The target is a DUF4242 domain-containing protein from Bdellovibrionales.

Target sequence: MPKYVIERNIPGAGQMSETEWQQGSQKSCDVLREMGPAVQWVESYVTDDKVYCVYYAENEGLVSEHAQKAGFPADKISRVRRMIDPTTAEFNQPMGTKSQTTETQMRQ

Starting nanobody, numbered sequentially rather than by an antibody scheme: QVQLQESGGGLVQAGGSLRLSCVASGRIDDNDWLVWFRQAPGKERKFVAAIWDVMKGYAESVKGRFTISRDNAKNTVHLQMNSLKPEDTAVYYCHSYNGPTLEEYWGKGTQVTVSS

A model of the two together, with the target as the first chain:
Amino acid sequence: MPKYVIERNIPGAGQMSETEWQQGSQKSCDVLREMGPAVQWVESYVTDDKVYCVYYAENEGLVSEHAQKAGFPADKISRVRRMIDPTTAEFNQPMGTKSQTTETQMRQ
Amino acid sequence: QVQLQESGGGLVQAGGSLRLSCVASGRIDDNDWLVWFRQAPGKERKFVAAIWDVMKGYAESVKGRFTISRDNAKNTVHLQMNSLKPEDTAVYYCHSYNGPTLEEYWGKGTQVTVSS
Repeated sequence: MPKYVIERNIPGAGQMSETEWQQGSQKSCDVLREMGPAVQWVESYVTDDKVYCVYYAENEGLVSEHAQKAGFPADKISRVRRMIDPTTAEFNQPMGTKSQTTETQMRQ
Repeated sequence: QVQLQESGGGLVQAGGSLRLSCVASGRIDDNDWLVWFRQAPGKERKFVAAIWDVMKGYAESVKGRFTISRDNAKNTVHLQMNSLKPEDTAVYYCHSYNGPTLEEYWGKGTQVTVSS
């Protein structure tokens, strides 16, 4: 199932209480229950004025439909093409010869 | 084009109350994020309160004293300010943000002055 990152501009998000975020989260969960398993909320990161949400969904349209039904802004919906982390920086450079594998990438 | 017009500012004694209103010239729907900001002279604009759908949020400095509400029939958002303090003195700005269209608008502000 494709993964999406949604950017939401929410002025004052970092100053809203746990109670308000519980209510917003409940609204999201209620809409997801109605829509079924083709769209799944993974996690969200609340910053000062923006929320970054991570979803699995069969298509972008389901992410948009969830936002519309819940009343959330969906300023940008981006399909995840690749995940990278510090281990991605590890590169085994063969000495001018062809390599069949990048054997050392996960030895750290 | 949406225009926002604040009203209800003025001079008030500490401990007093004011009610701010912000009227939109249309194109505000139920999914608009409606926000009050304030700016004291020489300082950055700061979040005060927001309302969207059923959720309300407040800056810690105003929680319990200020209440945000909206009247959808009149395209109006209100800020009830009780137990006012001199540090509440600022220009108060109304802000609207529509998620589906990504359009945002600002009012010109209304002055609130709280005397000690």

All structures and outcomes here are computational predictions, judged at the binding interface, and none has been measured.

## Pro100 to lysine

The nanobody's Pro100, in CDR3, only grazes target Gln68. What happens when P100K puts a long, positively charged side chain there?

The calculation strongly disfavors it. The mutant has no reliable modelled pose, so its contacts are unknown. Proline restricts the backbone, and losing it may loosen the loop.

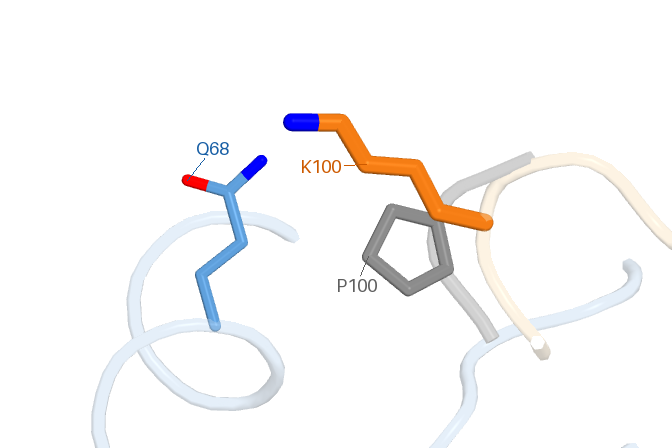
P100K beside target Gln68, with the old side chain in gray, the new one in orange and target residues in blue. In every panel, a dashed line is a polar contact in that particular model; the description keeps to bonds found in a majority of the models.

## Gly57 to lysine

Gly57 in CDR2 makes faint contact with target Met16 and Glu20. How does G57K fare?

It ranks far lower than the parent sequence and cannot be placed on the target with confidence. Lysine could in principle pair with Glu20, but this position may need glycine's small size or backbone freedom.

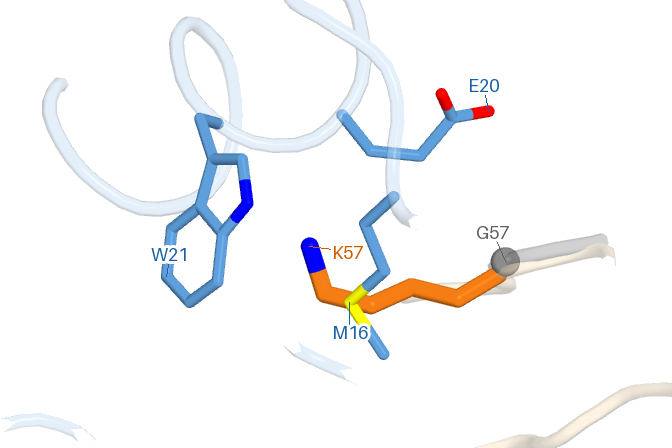
G57K laid onto the parent's pose, with target Met16, Glu20 and Trp21.

## Pro100 to valine

What does P100V do, replacing the CDR3 proline that brushes target Gln68 with a nonpolar residue of similar size?

It is predicted to weaken binding, and no trustworthy pose emerges. Since both lysine and valine fall short, the proline ring itself probably matters.

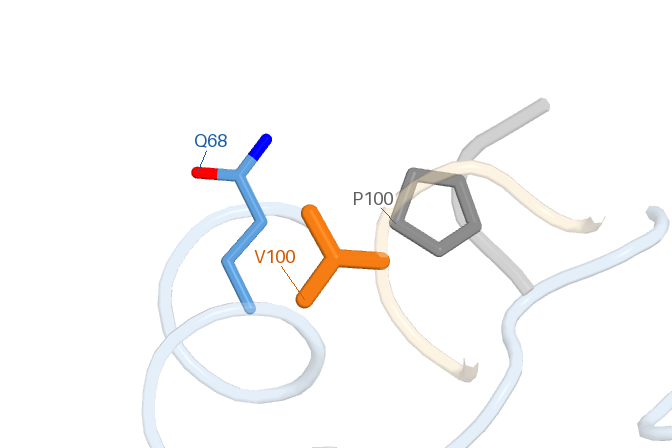
P100V with target Gln68.

## Asp53 to serine

Asp53 in CDR2 forms a salt bridge with target Lys27. What follows when D53S removes the negative charge?

The ranking is essentially unchanged, and the parent sequence keeps aspartate. Serine hardly reaches Lys27, which suggests that the bridge adds little, perhaps because pairing the charges only just repays the cost of taking them from water.

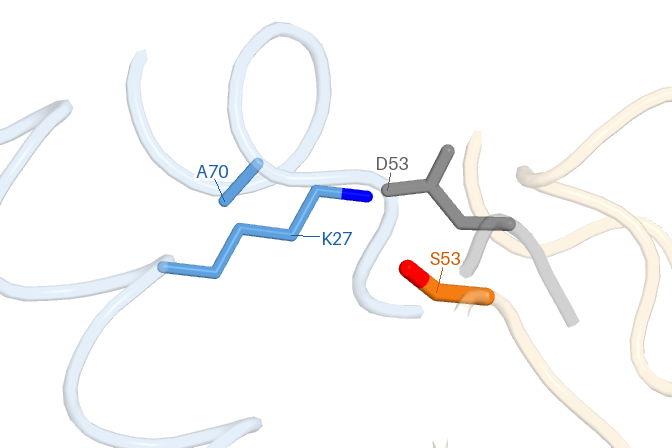
D53S with target Lys27 and Ala70.

## Ala50 to tyrosine

Ala50 in CDR2 lies just within reach of target Pro11 and Met16. What is the effect of adding an aromatic ring through A50Y?

The substitution is computed to be highly unfavorable. There is no dependable pose to inspect, but tyrosine may be too large for the space that alanine occupies.

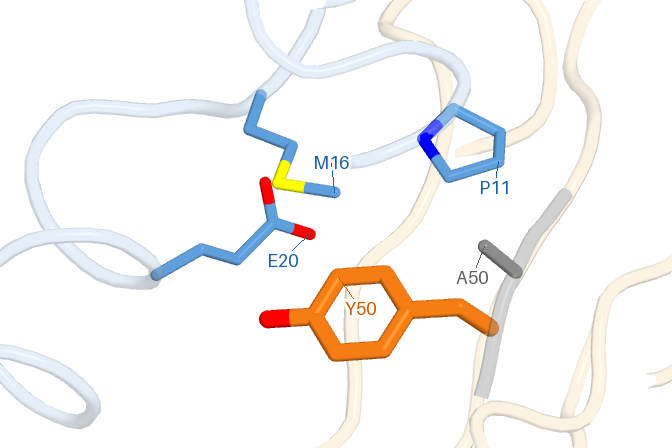
A50Y with target Pro11, Met16 and Glu20.

## Met55 to tyrosine

Met55 in CDR2 rests against Glu20, Gln23 and Gly24 on a target helix. Where does M55Y rank?

It ranks far below the parent sequence, and its placement is uncertain. Flexible methionine can plausibly follow the helix surface in a way that a rigid ring cannot.

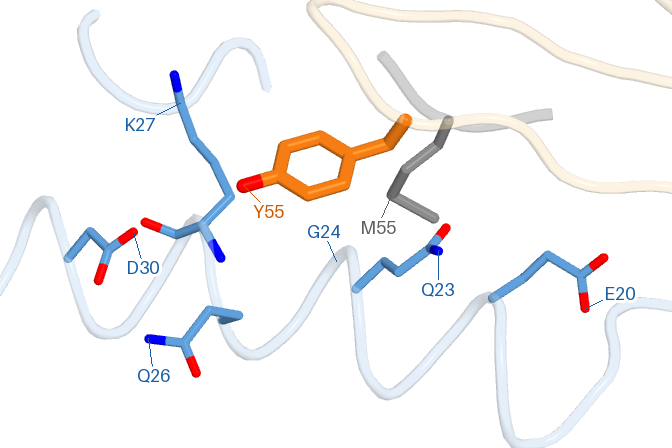
M55Y with target residues including Glu20, Gln23, Gly24 and Lys27.

## Asn31 to histidine

Asn31 in CDR1 lightly touches target Gln68 and Gly71. How does the polar ring introduced by N31H compare?

The calculation has no real preference, so asparagine stays. Histidine settles against Gly71, but this added contact appears to be worth little.

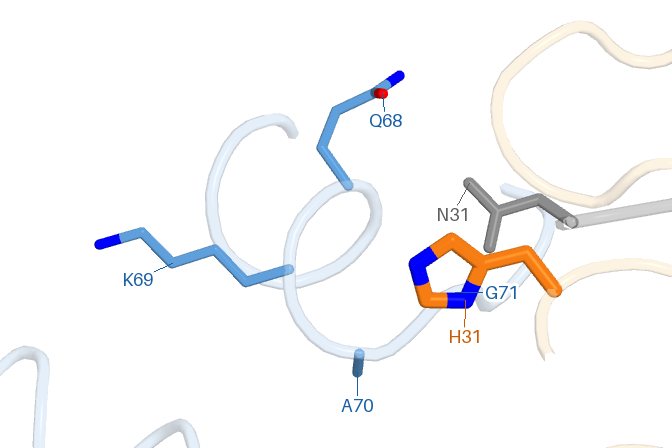
N31H with target Gln68, Lys69, Ala70 and Gly71.

## Asn31 to leucine

N31L makes the same CDR1 residue, at the fringe of target Gln68 and Gly71, nonpolar while roughly keeping its shape. What is the result?

Binding is predicted to weaken sharply, and the model finds no convincing pose. Given that histidine is tolerated, the position may need a side chain that can hydrogen bond, whether to water or to protein.

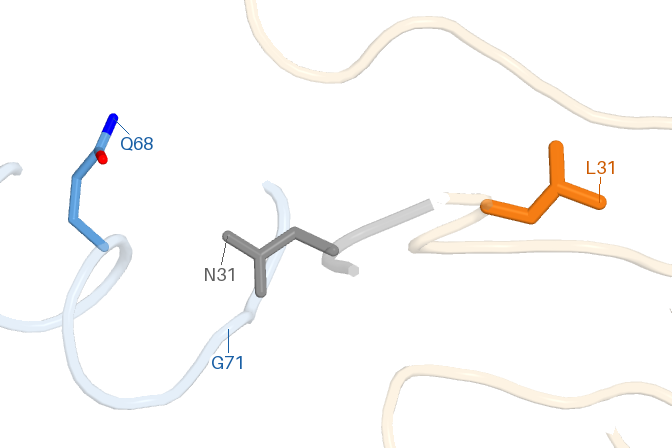
N31L laid onto the parent's pose, with target Gln68 and Gly71.

## Val35 to tyrosine

Val35 in CDR1 sits against Pro11 in a target loop. What does the larger side chain of V35Y do?

It is favored by the calculation and enters the parent sequence. Tyr35 keeps the contact with Pro11 and adds a hydrogen bond to its backbone. Aromatic rings pack well against proline, which may account for part of the gain.

Elsewhere, binder Trp33 now meets target Phe72, binder Met55 reaches target Met16, and the backbone of binder Glu60 hydrogen bonds to target Gln15. Binder Tyr97 loses its packing against target Asn9.

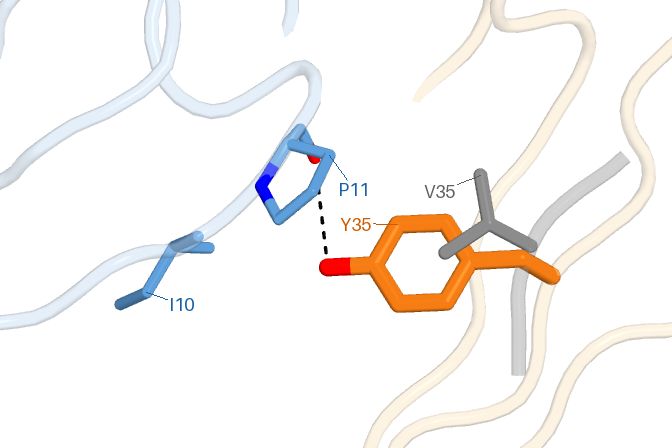
V35Y with target Ile10 and Pro11.

## Tyr97 to arginine

Tyr97 in CDR3 leans on target Pro73 and hydrogen bonds to target Asp75. What comes of trading its ring for a positive charge in Y97R?

The mutant ranks higher and becomes the parent sequence. Arg97 forms a salt bridge with Asp75 and a hydrogen bond to the backbone of target Asn9, both in strands. Its charge and reach likely suit this spot better than a ring does.

The backbone of binder Lys56 also gains a hydrogen bond to target Glu20, while binder Tyr35 loses its hydrogen bond to target Pro11.

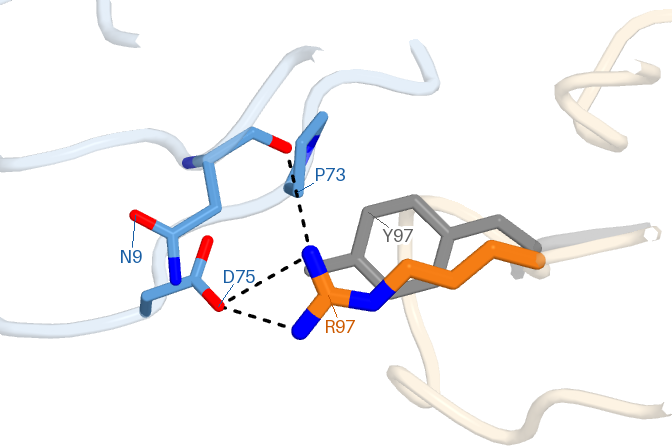
Y97R with target Asn9, Pro73 and Asp75.

## Met55 to tryptophan

In the current parent sequence, Met55 nestles against target Met16, Glu20 and Trp21. How does M55W fare?

It is computed to be unfavorable. Tryptophan contacts target Met16, Glu20 and Gln23 and hydrogen bonds to the Glu20 backbone, while binder Trp52 picks up target Ala70. However, binder Trp52 and Lys56 lose their hydrogen bonds to target Gly71 and Glu20, respectively, and binder Val54 leaves target Gln23. As with tyrosine, a bulky ring seems to fit poorly, here at the expense of its CDR2 neighbors.

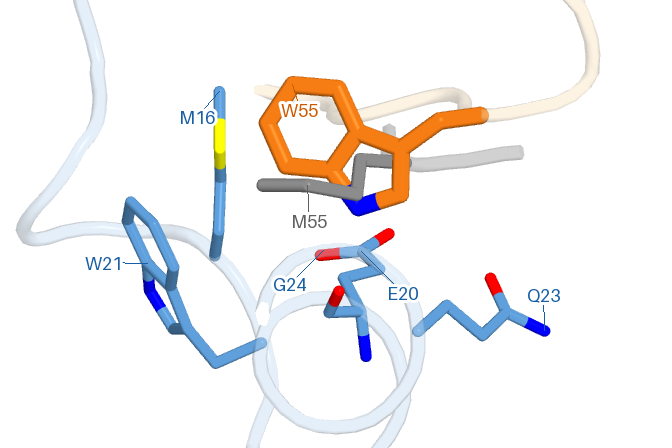
M55W with target Met16, Glu20, Trp21, Gln23 and Gly24.

## Asn31 to glutamine

Binder Asn31 now only skims target Gly71. What happens when N31Q lengthens it by one carbon?

Predicted binding stays about the same, and the substitution is not kept. Glutamine lies against Gly71 and hydrogen bonds to the backbone of target Gln68. Taken with histidine and leucine, this suggests that polarity matters more here than added contacts.

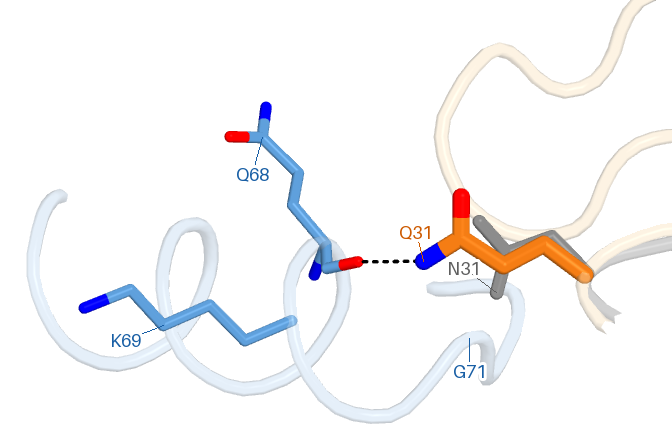
N31Q with target Gln68, Lys69 and Gly71.

## Lys56 to threonine

Lys56 in CDR2 hydrogen bonds to target Glu20 through its backbone. What is the effect of changing its side chain with K56T?

The calculation disfavors it. Threonine keeps the backbone bond and adds another hydrogen bond to Glu20, but binder Glu60 loses its bond to target Gln15. That loss, or the removal of a positive charge near Glu20, may outweigh the new bond.

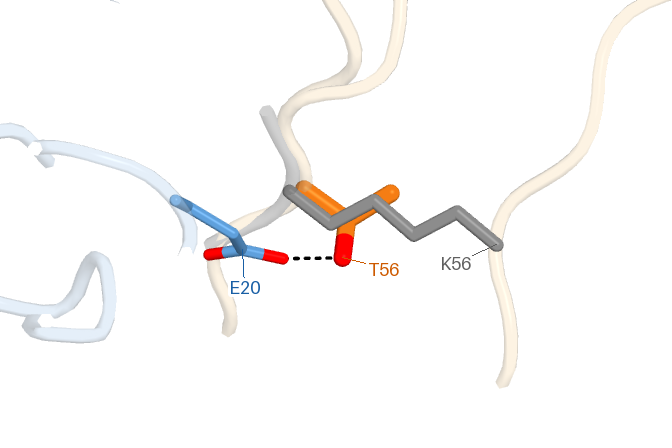
K56T with target Glu20.

## Leu102 to glutamine

Leu102 in CDR3 lies across target Pro73 and Asp75. Where does the polar substitution L102Q rank?

It ranks much lower. Glutamine hydrogen bonds to the backbone of target Ala74 but gives up leucine's packing. Nonpolar cover over this patch is probably worth more than a bond that water could also supply.

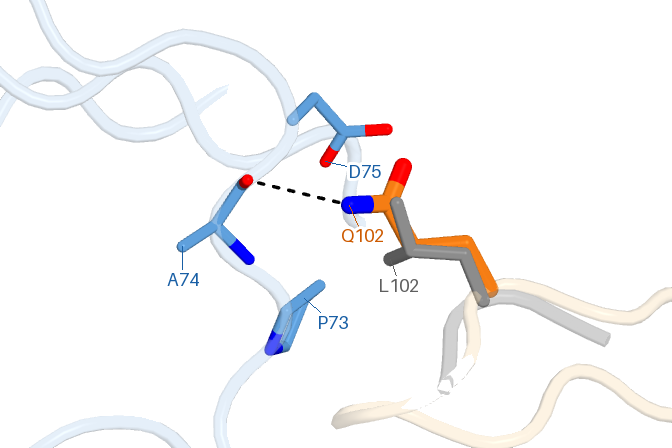
L102Q with target Pro73, Ala74 and Asp75.

## Pro100 to valine in the current parent

With Tyr35 and Arg97 in place, binder Pro100 presses against target Gln68 and Gly71. What does P100V do in this setting?

It is predicted to weaken binding greatly. Valine retains only the Gln68 contact, binder Leu102 slips off target Asp75, and binder Lys56 loses its bond to target Glu20. These wider losses fit the idea that proline holds CDR3 in a useful shape.

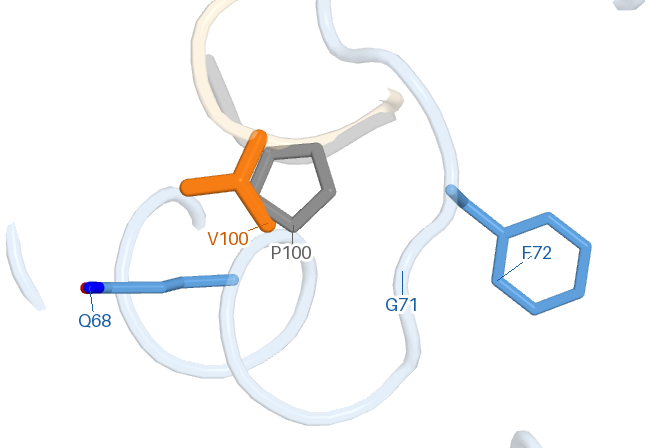
P100V with target Gln68, Gly71 and Phe72.

## Tyr58 to threonine

Tyr58 in CDR2 has only a glancing contact with target Gln15. What follows when Y58T shrinks it?

The substitution is computed to be favorable and joins the parent sequence. Threonine is just as marginal at Gln15, so its own contacts do not explain the gain. Binder Val54 now meets target Lys27, which may mean that CDR2 settles a little differently.

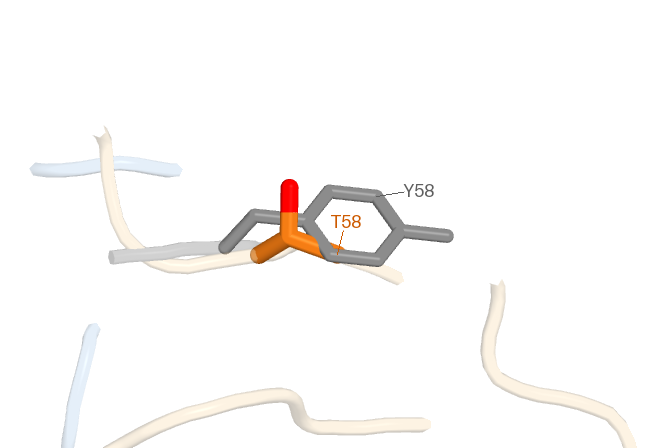
Y58T, with no target residue near enough to be drawn.

## Gly99 to isoleucine

Gly99 in CDR3 brushes the target loop from Gly71 to Ala74. How does a branched nonpolar side chain fare there in G99I?

It is heavily disfavored by the calculation. Isoleucine packs against target Gly71, Phe72 and Pro73, and binder Lys63 gains a hydrogen bond to the backbone of target Gln15. Yet binder Trp52 loses its packing with target Lys27 and Gly71, along with its hydrogen bond to the latter. The added bulk may pry this part of the interface apart.

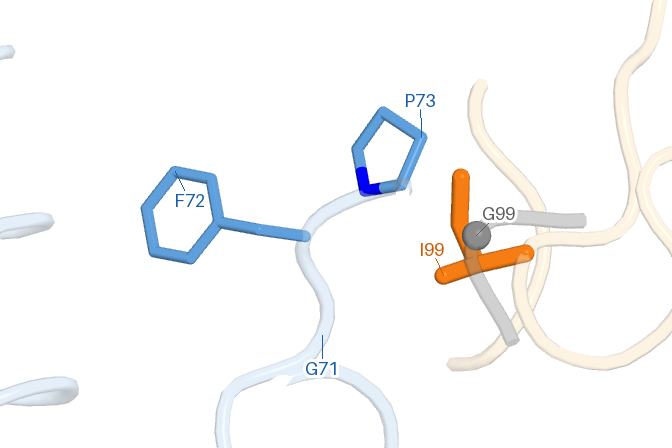
G99I with target Gly71, Phe72 and Pro73.

## Tyr35 to leucine

Binder Tyr35 rests on target Pro11. What happens when Y35L exchanges its ring for an aliphatic side chain?

The mutant ranks far lower. Leucine still contacts Pro11, but binder Trp33 loses target Phe72 and binder Val54 loses target Lys27. The Trp33 contact with Phe72 is also absent with valine at position 35, so tyrosine likely helps to seat the surrounding interface.

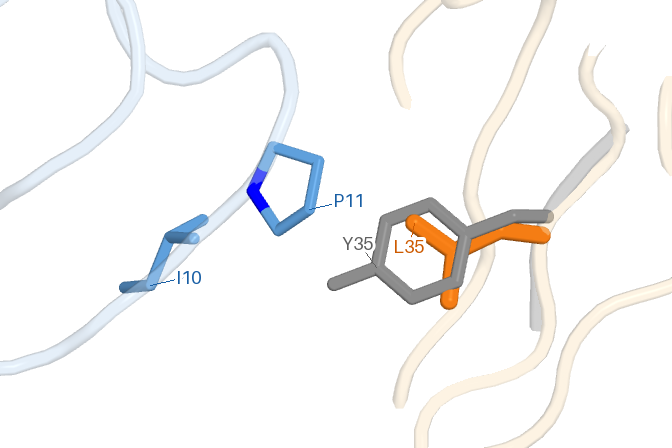
Y35L with target Ile10 and Pro11.

## The resulting design

The best design carries V35Y, Y58T and Y97R. It ranks far higher than the starting nanobody, and its interface is predicted with confidence.

Final sequence: QVQLQESGGGLVQAGGSLRLSCVASGRIDDNDWLYWFRQAPGKERKFVAAIWDVMKGTAESVKGRFTISRDNAKNTVHLQMNSLKPEDTAVYYCHSRNGPTLEEYWGKGTQVTVSS

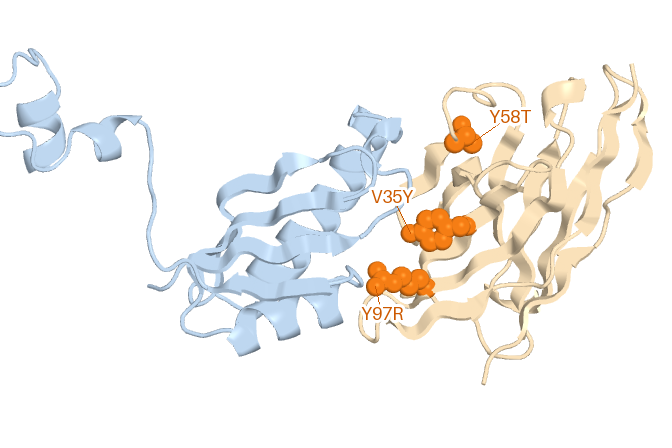
The final complex, with the target in pale blue, the binder in pale orange and the side chains from V35Y, Y58T and Y97R as orange spheres.

## What this target wants

The predictions favor aromatic side chains against the target's loops. Binder Tyr35, Phe37 and Phe47 gather around target Pro11, while binder Trp33 and Trp52 cover the target stretch from Gly71 to Pro73 and hydrogen bond to the Gly71 backbone. In CDR3, they favor arginine at 97 to pair with target Asp75, proline at 100 and nonpolar leucine at 102.

Against the target helix, the calculation prefers flexible methionine at binder position 55, flanked by Val54 and Lys56. Nearby, it prefers threonine to tyrosine at 58. There is some latitude at binder position 53, which accepts serine, and at 31, which accepts polar histidine or glutamine.

The predictions argue against bulky replacements for binder Ala50, Gly57 and Gly99, aromatic rings at 55, leucine at 31 or 35, threonine at 56, glutamine at 102 and the loss of Pro100. A new hydrogen bond or extra packing tends not to help when it costs contacts already in place.